The starting design is an antibody Fv, made of a VH and a VL chain, for which the prediction finds no dependable way of sitting on its target. That target is the eukaryotic cytochrome c oxidase copper chaperone. All the structures and binding outcomes described here come from computation, and none has been measured.

Target sequence: MGNVSEKVEAASTSTTPNNETPKKLKPCCACPETKKVRDACIIENGEENCKHLIEAHKECMRKAGFNI

Starting design: VH: QVQLVQSGAEVKKPGSSVKVSCKASGYTDDKDDESWVRQAPGQGLEYLGIIDFFDGATNYNEKFKGRVTITADKSTSTAYMELSSLRSEDTAVYYCARADDVYYYYDDDTFVWGQGTMVTVSS VL: DVVMTQSPLSLPVTLGQPASISCRSSQSLNDTYAFDFLYWFQQRPGQSPRRLIYKELNGASGVPDRFSGSGSGTDFTLKISRVEAEDVGVYYCMQALHLPFTFGQGTKLEIK

Computed backbone of the complex, before any changes:
């Protein structure tokens, strides 16, 4: 199925600023870079030590049109 | 294999709400997305919304004008879909469906459906 | 929304003969990802849908080899090489890349 990093990079570049509603991807695919960094931090350091990365991912998801 | 078991059939009056549960059993991973879909009698399939079990992110089909709310309890692998302000045209079989996060698994993607929950809205 | 258009909507087939169902999307489903996000479901009378094919080369577990999928981008085809009586039902394509997910209208397969 390929490496996660290869698939993730493509998803993060698909937004189109010319429309009022940007192209929406399903949750797995919408904010791959912030998701990857958040998850790595949580595994390594525990959730309590990753608040800034968790919030960065939430902000990305909100811009992509998700309720989070 | 994952199996999705939904709550039982319901009969509701117009203007009320219904909340359908969907519990996953068997081997599960909290990286799944769960979609909700309905099918009116004799009709096709219609998307309601989706939830990410890990962080709770949701998206709803705007066709329902905010009447749909999806929540999840990942400790019990159970999701809930609530449809408010019911009308007779909301009479349908409601399905949950779950697919693995394609970016985090090396196995084939799965897309498993629950058994369906009949919701009848009648006065 | 991505519009999924199936043809034919009604498909009477003689037992043992091949069948082919077309599904066309209004937008490409071949994004920069490694996979098409096009699914085929079979719904037998009175049952929940079940997955047949989630990508061109892979059938779902428990699906007979006579079912195959092909296509990419905007044009997709489900083929049944030799129709059997158990194949009666409605077949749906669905795209699962863009929200909202959208389905084709369904193709009702019947034995004539």

Residues are numbered sequentially along each chain, not by an antibody numbering scheme. Binder residues carry the label VH or VL, and residues without one belong to the target. Each step edits the best design so far, called the template, and a variant that ranks higher is one predicted to bind better.

Problem: Step 1 combines VH Y106E in CDR-H3 with VL F37Q in CDR-L1. How does trading these aromatic rings for polar side chains compare with the start?

Solution: The variant ranks higher and becomes the template. It now has a defined pose, in which VL Gln37 forms a hydrogen bond with the target's Lys26. A glutamine amide can accept such a bond from lysine, which a phenyl ring is poorly equipped to do. VH Glu106 has no consistent partner at this stage. The new bond is a plausible source of the gain, but the edits arrive together and neither can take sole credit.

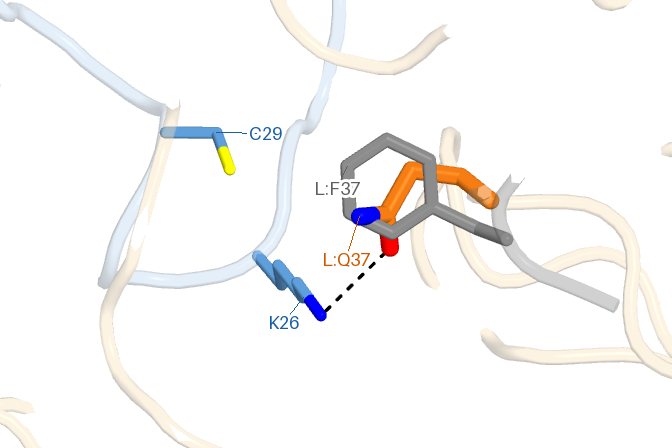
VL F37Q is shown with target Lys26 and Cys29, with the old side chain in gray, the new one in orange and the target's residues in blue. Throughout, dashed lines are the polar contacts of just the one model drawn; a bond that most other predictions lack is treated as absent in the text.

Problem: Step 2 makes VH I50P in CDR-H2 and VH D100G in CDR-H3. What follows from bringing in a proline and a glycine?

Solution: This pair ranks far lower, and the template stays. In the template, VH Ile50 rests against the target's Pro27 and VH Asp100 grazes Cys28, both in the loop that holds Lys26. The variant cannot be placed reliably. Proline restricts the backbone and glycine loosens it, so either edit may distort the surface that receives this loop.

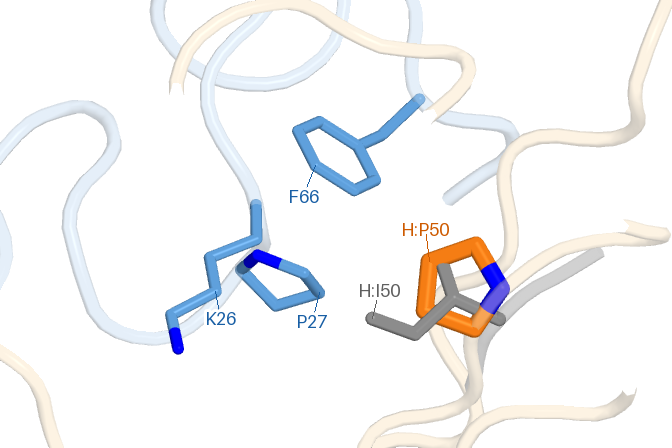
VH I50P is overlaid on the template's pose beside target Lys26, Pro27 and Phe66.

Problem: In step 3, VL F35D puts an acid in place of a ring in CDR-L1. Where does the variant rank?

Solution: It ranks about level with the template, and the edit is not kept. Neither phenylalanine nor aspartate at VL position 35 keeps up any contact with the target, which probably explains why so large a chemical change matters so little.

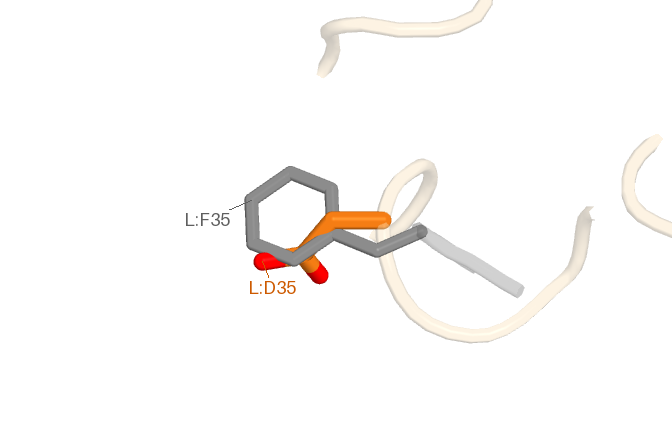
VL F35D is shown, with no target residue near enough to be drawn.

Problem: Step 4 replaces two amides with aromatics, VH N59W in CDR-H2 and VL Q37Y in CDR-L1. How does the design fare?

Solution: It ranks lower and is set aside. In the template, VH Asn59 hydrogen-bonds to the backbone of target Gly65 and lies against Phe66, while VL Gln37 bonds to Lys26. With the rings in place, no clear pose emerges. Bulky side chains may fit these polar sites poorly, though this step cannot separate their effects.

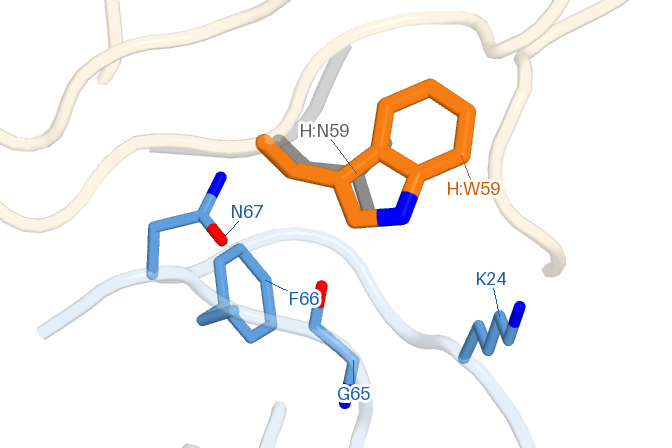
VH N59W is overlaid on the template's pose with target Lys24, Gly65, Phe66 and Asn67.

Problem: What happens in step 5, with VH I50W in CDR-H2 and VH D101T in CDR-H3?

Solution: The result ranks far lower, so both edits are dropped. The template's VH Asp101 sits against target Cys28 and forms a salt bridge with Lys35 on a helix, a charge pairing that threonine cannot supply. Tryptophan may also be too large for the space where VH Ile50 meets Pro27. Both explanations are inferences, since the variant's placement is uncertain.

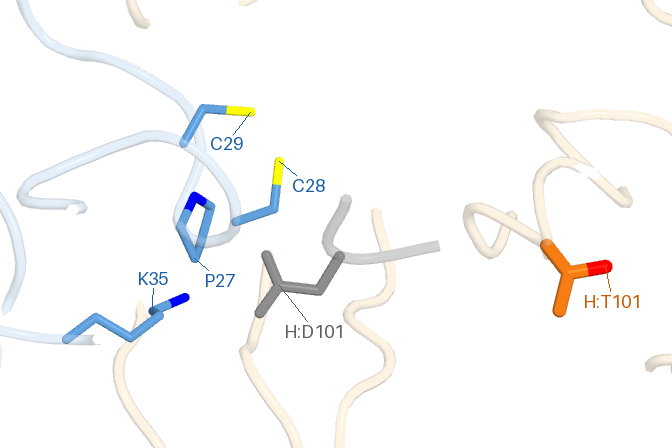
VH D101T is overlaid on the template's pose with target Pro27, Cys28, Cys29 and Lys35.

Problem: Step 6 tries VL Q37Y by itself. How does tyrosine compare with glutamine here?

Solution: Tyrosine ranks lower, and VL Gln37 remains. This edit alone is enough to unsettle the pose in which glutamine bonds to target Lys26. Tyrosine can form hydrogen bonds too, but its hydroxyl sits at the end of a long, rigid ring. Together with the phenylalanine of the starting design, this suggests that the site suits a slimmer, flexible polar side chain.

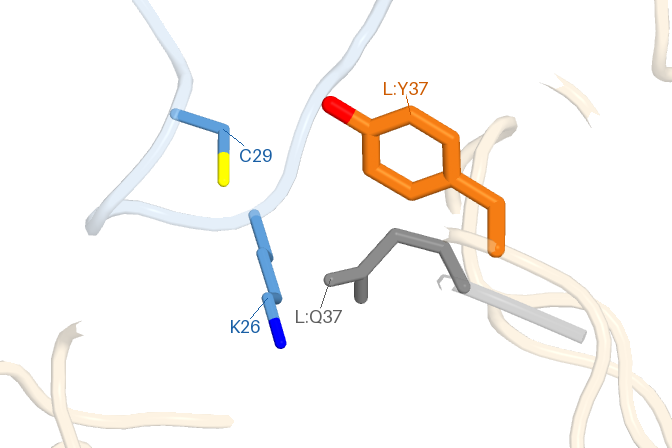
VL Q37Y is overlaid on the template's pose near target Lys26 and Cys29.

Problem: Step 7 pairs VH A57W in CDR-H2 with VL L97K in CDR-L3. What do the added bulk and charge do?

Solution: The design ranks far lower and is discarded. Before the edits, the small VH Ala57 nestles against target Ile68, and VL Leu97 just brushes Lys24 and Leu25. Afterward there is no trustworthy pose. Tryptophan could crowd the target's C-terminal end, and a new lysine could be repelled by its lysine-rich loop.

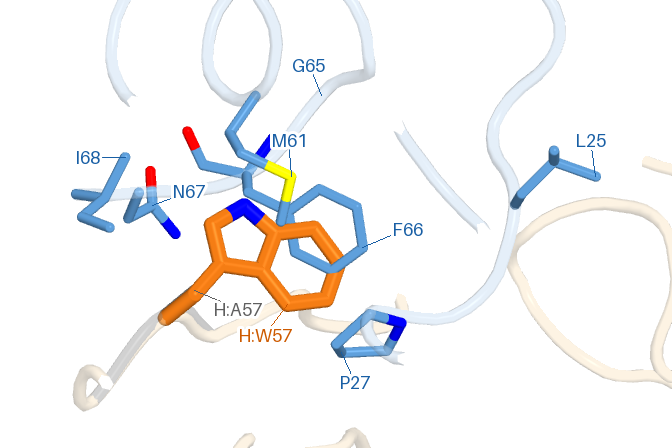
VH A57W is overlaid on the template's pose among target residues including Met61, Phe66, Asn67 and Ile68.

Problem: How does step 8 turn out, with VH F54W in CDR-H2 and VL L99E in CDR-L3?

Solution: It ranks far below the template, which is retained. VH Phe54 normally leans on Arg38 in a target helix, and VL Leu99 makes hydrophobic contact with Leu25 and Phe66. The variant has no well-defined position. Placing glutamate against those nonpolar residues is likely to be costly, although the larger ring at VH position 54 may contribute as well.

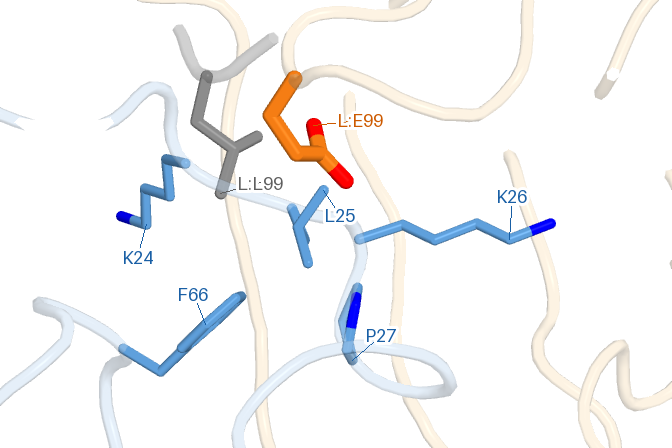
VL L99E is shown with target Lys24, Leu25, Lys26, Pro27 and Phe66.

Problem: Step 9 makes the single edit VL D31P in CDR-L1. What is its effect?

Solution: The proline variant ranks lower and is not carried forward. VL Asp31 makes only glancing contact with target Lys23, yet the pose becomes uncertain when it is replaced. So light a contact does not explain the result well. A change in loop shape or the loss of a negative charge near the target's lysines might.

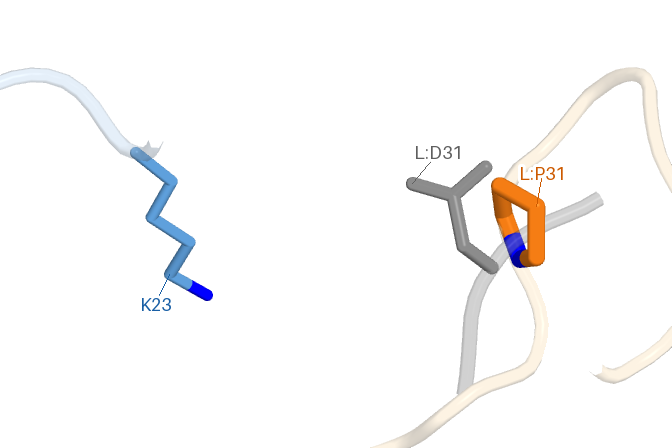
VL D31P is shown next to target Lys23.

Problem: In step 10, VL F101G exchanges a CDR-L3 phenylalanine for glycine. How does it rank?

Solution: It ranks lower, leaving the template unchanged. The ring of VL Phe101 lies against target Lys26, and the glycine variant finds no convincing pose. Lysine has a long hydrocarbon stem beneath its charged tip, and glycine presumably leaves that stem without support.

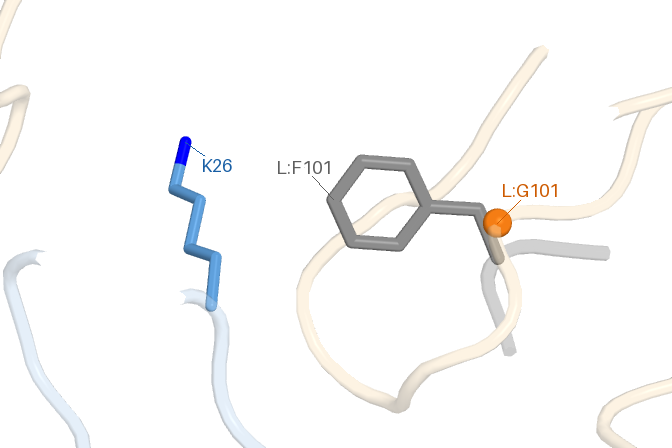
VL F101G is shown next to target Lys26.

Problem: Step 11 introduces a positive charge into CDR-L1 with VL Y33K. Where does this leave the design?

Solution: The design ranks higher and is the new template. Neither the old tyrosine nor the new lysine holds a lasting contact with the target. The pose shifts, and VH Asn59 loses its hydrogen bond to the backbone of Gly65. These contacts do not account for the gain.

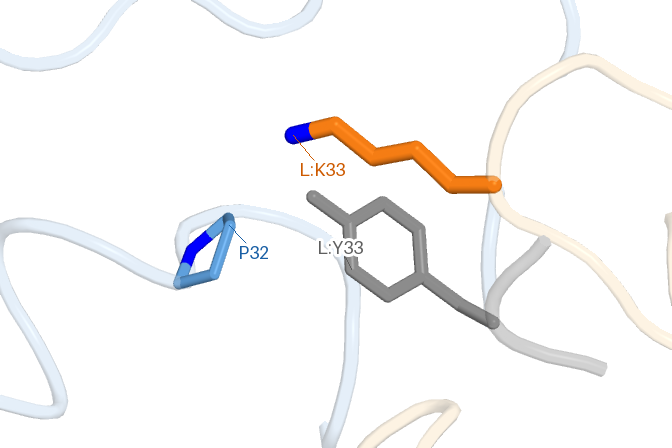
VL Y33K is shown near target Pro32, with the earlier binder overlaid on the variant's pose.

Problem: Step 12 makes VL A96N in CDR-L3. How does a larger, polar side chain do here?

Solution: Asparagine ranks lower, so VL Ala96 is kept. Both residues only skim target Lys26, but with asparagine the pose moves and VL Gln37 loses its hydrogen bond to that lysine. The cost therefore seems indirect, with the extra bulk disturbing another residue's interaction.

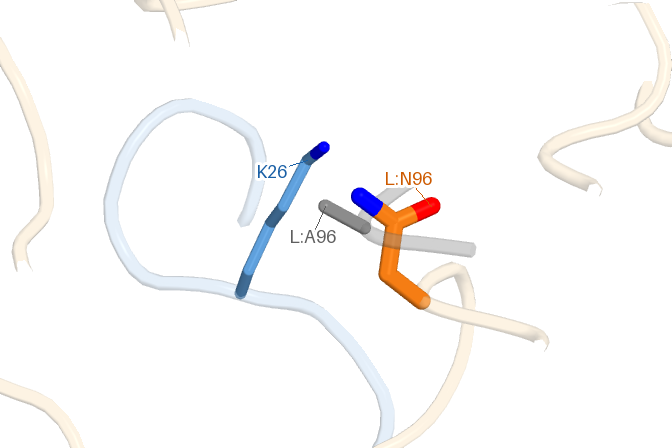
VL A96N is shown beside target Lys26.

Problem: Step 13 joins VH V102D in CDR-H3 to VL F101L in CDR-L3. What is the outcome?

Solution: The pair ranks higher, and both edits enter the template. VH Val102 had only slight contact with target Lys35, whereas VH Asp102 hydrogen-bonds through its own backbone to Lys7. VL Leu101 still rests on Lys26, which suggests, alongside step 10, that this position needs nonpolar bulk but not necessarily a ring. As the pose shifts, VH Ile50 gains contact with Lys26, VH Tyr103 with Cys29, and VH Tyr104 with Pro32. The benefit may lie in this broader fit, and it cannot be assigned to either edit alone.

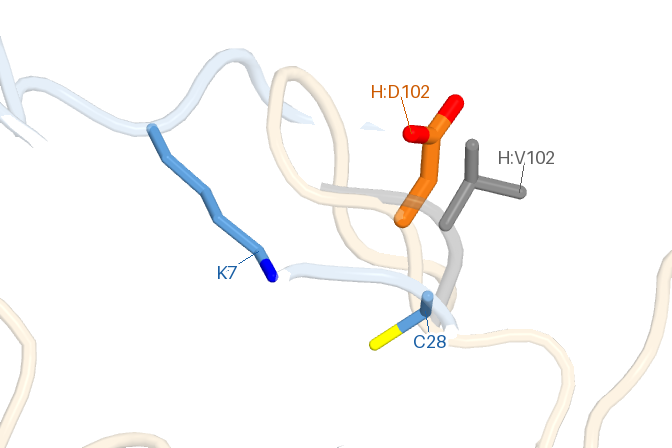
VH V102D is shown with target Lys7 and Cys28, with the earlier binder overlaid on the variant's pose.

Problem: Step 14 combines VH D55L in CDR-H2 with VL F35D in CDR-L1. How does it compare with the template?

Solution: It ranks far lower, and neither edit is adopted. VH Asp55 forms a salt bridge with target Arg38 and touches Ile68. Leucine cannot make that bridge, and it lies against Lys58 and Met61 in a different pose. VL position 35 again has no stable contact before or after. Because VL F35D made little difference on an earlier template, VH D55L is the likelier cause.

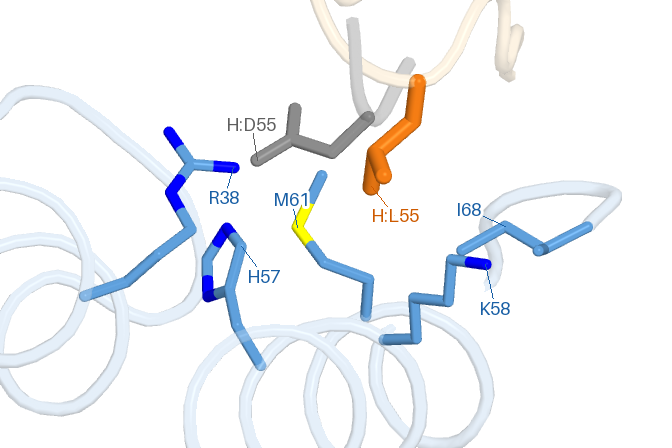
VH D55L is shown with target Arg38, His57, Lys58, Met61 and Ile68.

Problem: In step 15, VH D55L is paired with VL A96N. What does this combination give?

Solution: This variant also ranks far lower, and the template stands. The binder takes a different pose, with VH Leu55 again meeting Lys58 and Met61 in place of Arg38 and Ile68. Where VL Ala96 had come to sit against Lys26, VL Asn96 merely grazes Cys28 and Cys29. Both edits may hurt, since VL A96N ranks lower alone in step 12 and both variants carrying VH D55L fall steeply.

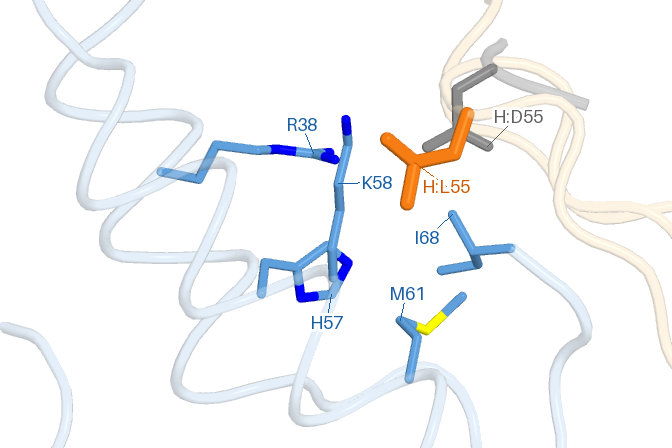
VH D55L is shown with target Arg38, His57, Lys58, Met61 and Ile68, with the earlier binder overlaid on the variant's pose.

The best design overall comes from step 13 and carries VH V102D and Y106E with VL Y33K, F37Q and F101L. It ranks far higher than the start, although its predicted interface is only moderately certain.

Final design: VH: QVQLVQSGAEVKKPGSSVKVSCKASGYTDDKDDESWVRQAPGQGLEYLGIIDFFDGATNYNEKFKGRVTITADKSTSTAYMELSSLRSEDTAVYYCARADDDYYYEDDDTFVWGQGTMVTVSS VL: DVVMTQSPLSLPVTLGQPASISCRSSQSLNDTKAFDQLYWFQQRPGQSPRRLIYKELNGASGVPDRFSGSGSGTDFTLKISRVEAEDVGVYYCMQALHLPLTFGQGTKLEIK

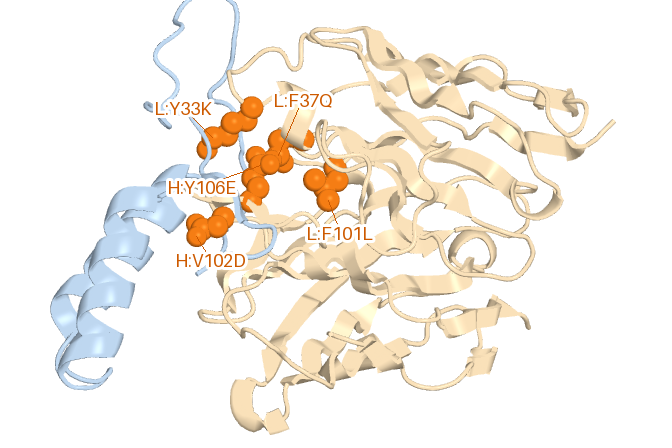
The whole final complex is shown with the target in pale blue, the binder in pale orange and the side chains that differ from the start as orange spheres.

The predictions favor a binder that surrounds the target's loop at Lys26 with a polar partner and nonpolar support. Glutamine at VL 37 supplies the hydrogen bond, while a small alanine at VL 96, leucines at VL 99 and VL 101, and isoleucine at VH 50 supply the packing. Nearby, compact residues in CDR-H2 receive the target's C-terminal end: VH Ala57 meets Phe66 and Ile68, VH Thr58 hydrogen-bonds with Asn67, and VH Asn59 lies against Phe66.

They also favor complementary charges, with VH Asp55 facing Arg38 and VH Asp101 facing Lys7 and Lys26. The modelled complex pairs VH Lys31 with Asp39 too, though no step tests this. Aromatic side chains cover the helical surface, VH Phe54 at Arg38 and Ile42, and VH Tyr103 and VH Tyr104 at Pro32. CDR-H3 also runs along the target's N-terminal segment, where VH Tyr104 and VH Glu106 form backbone hydrogen bonds with Lys7 and Ser5. Lysine is preferred to tyrosine at VL 33 for reasons that remain unclear, since it ends up near the like charge of Lys7.

The edits most clearly disfavored, each tried alone, are tyrosine at VL 37, glycine at VL 101, asparagine at VL 96 and proline at VL 31. With less certainty, because the evidence comes from paired edits, the predictions also argue against tryptophan or proline at the tested CDR-H2 sites, against charges at VL 97 and VL 99, and against giving up the aspartates at VH 55, VH 100 and VH 101.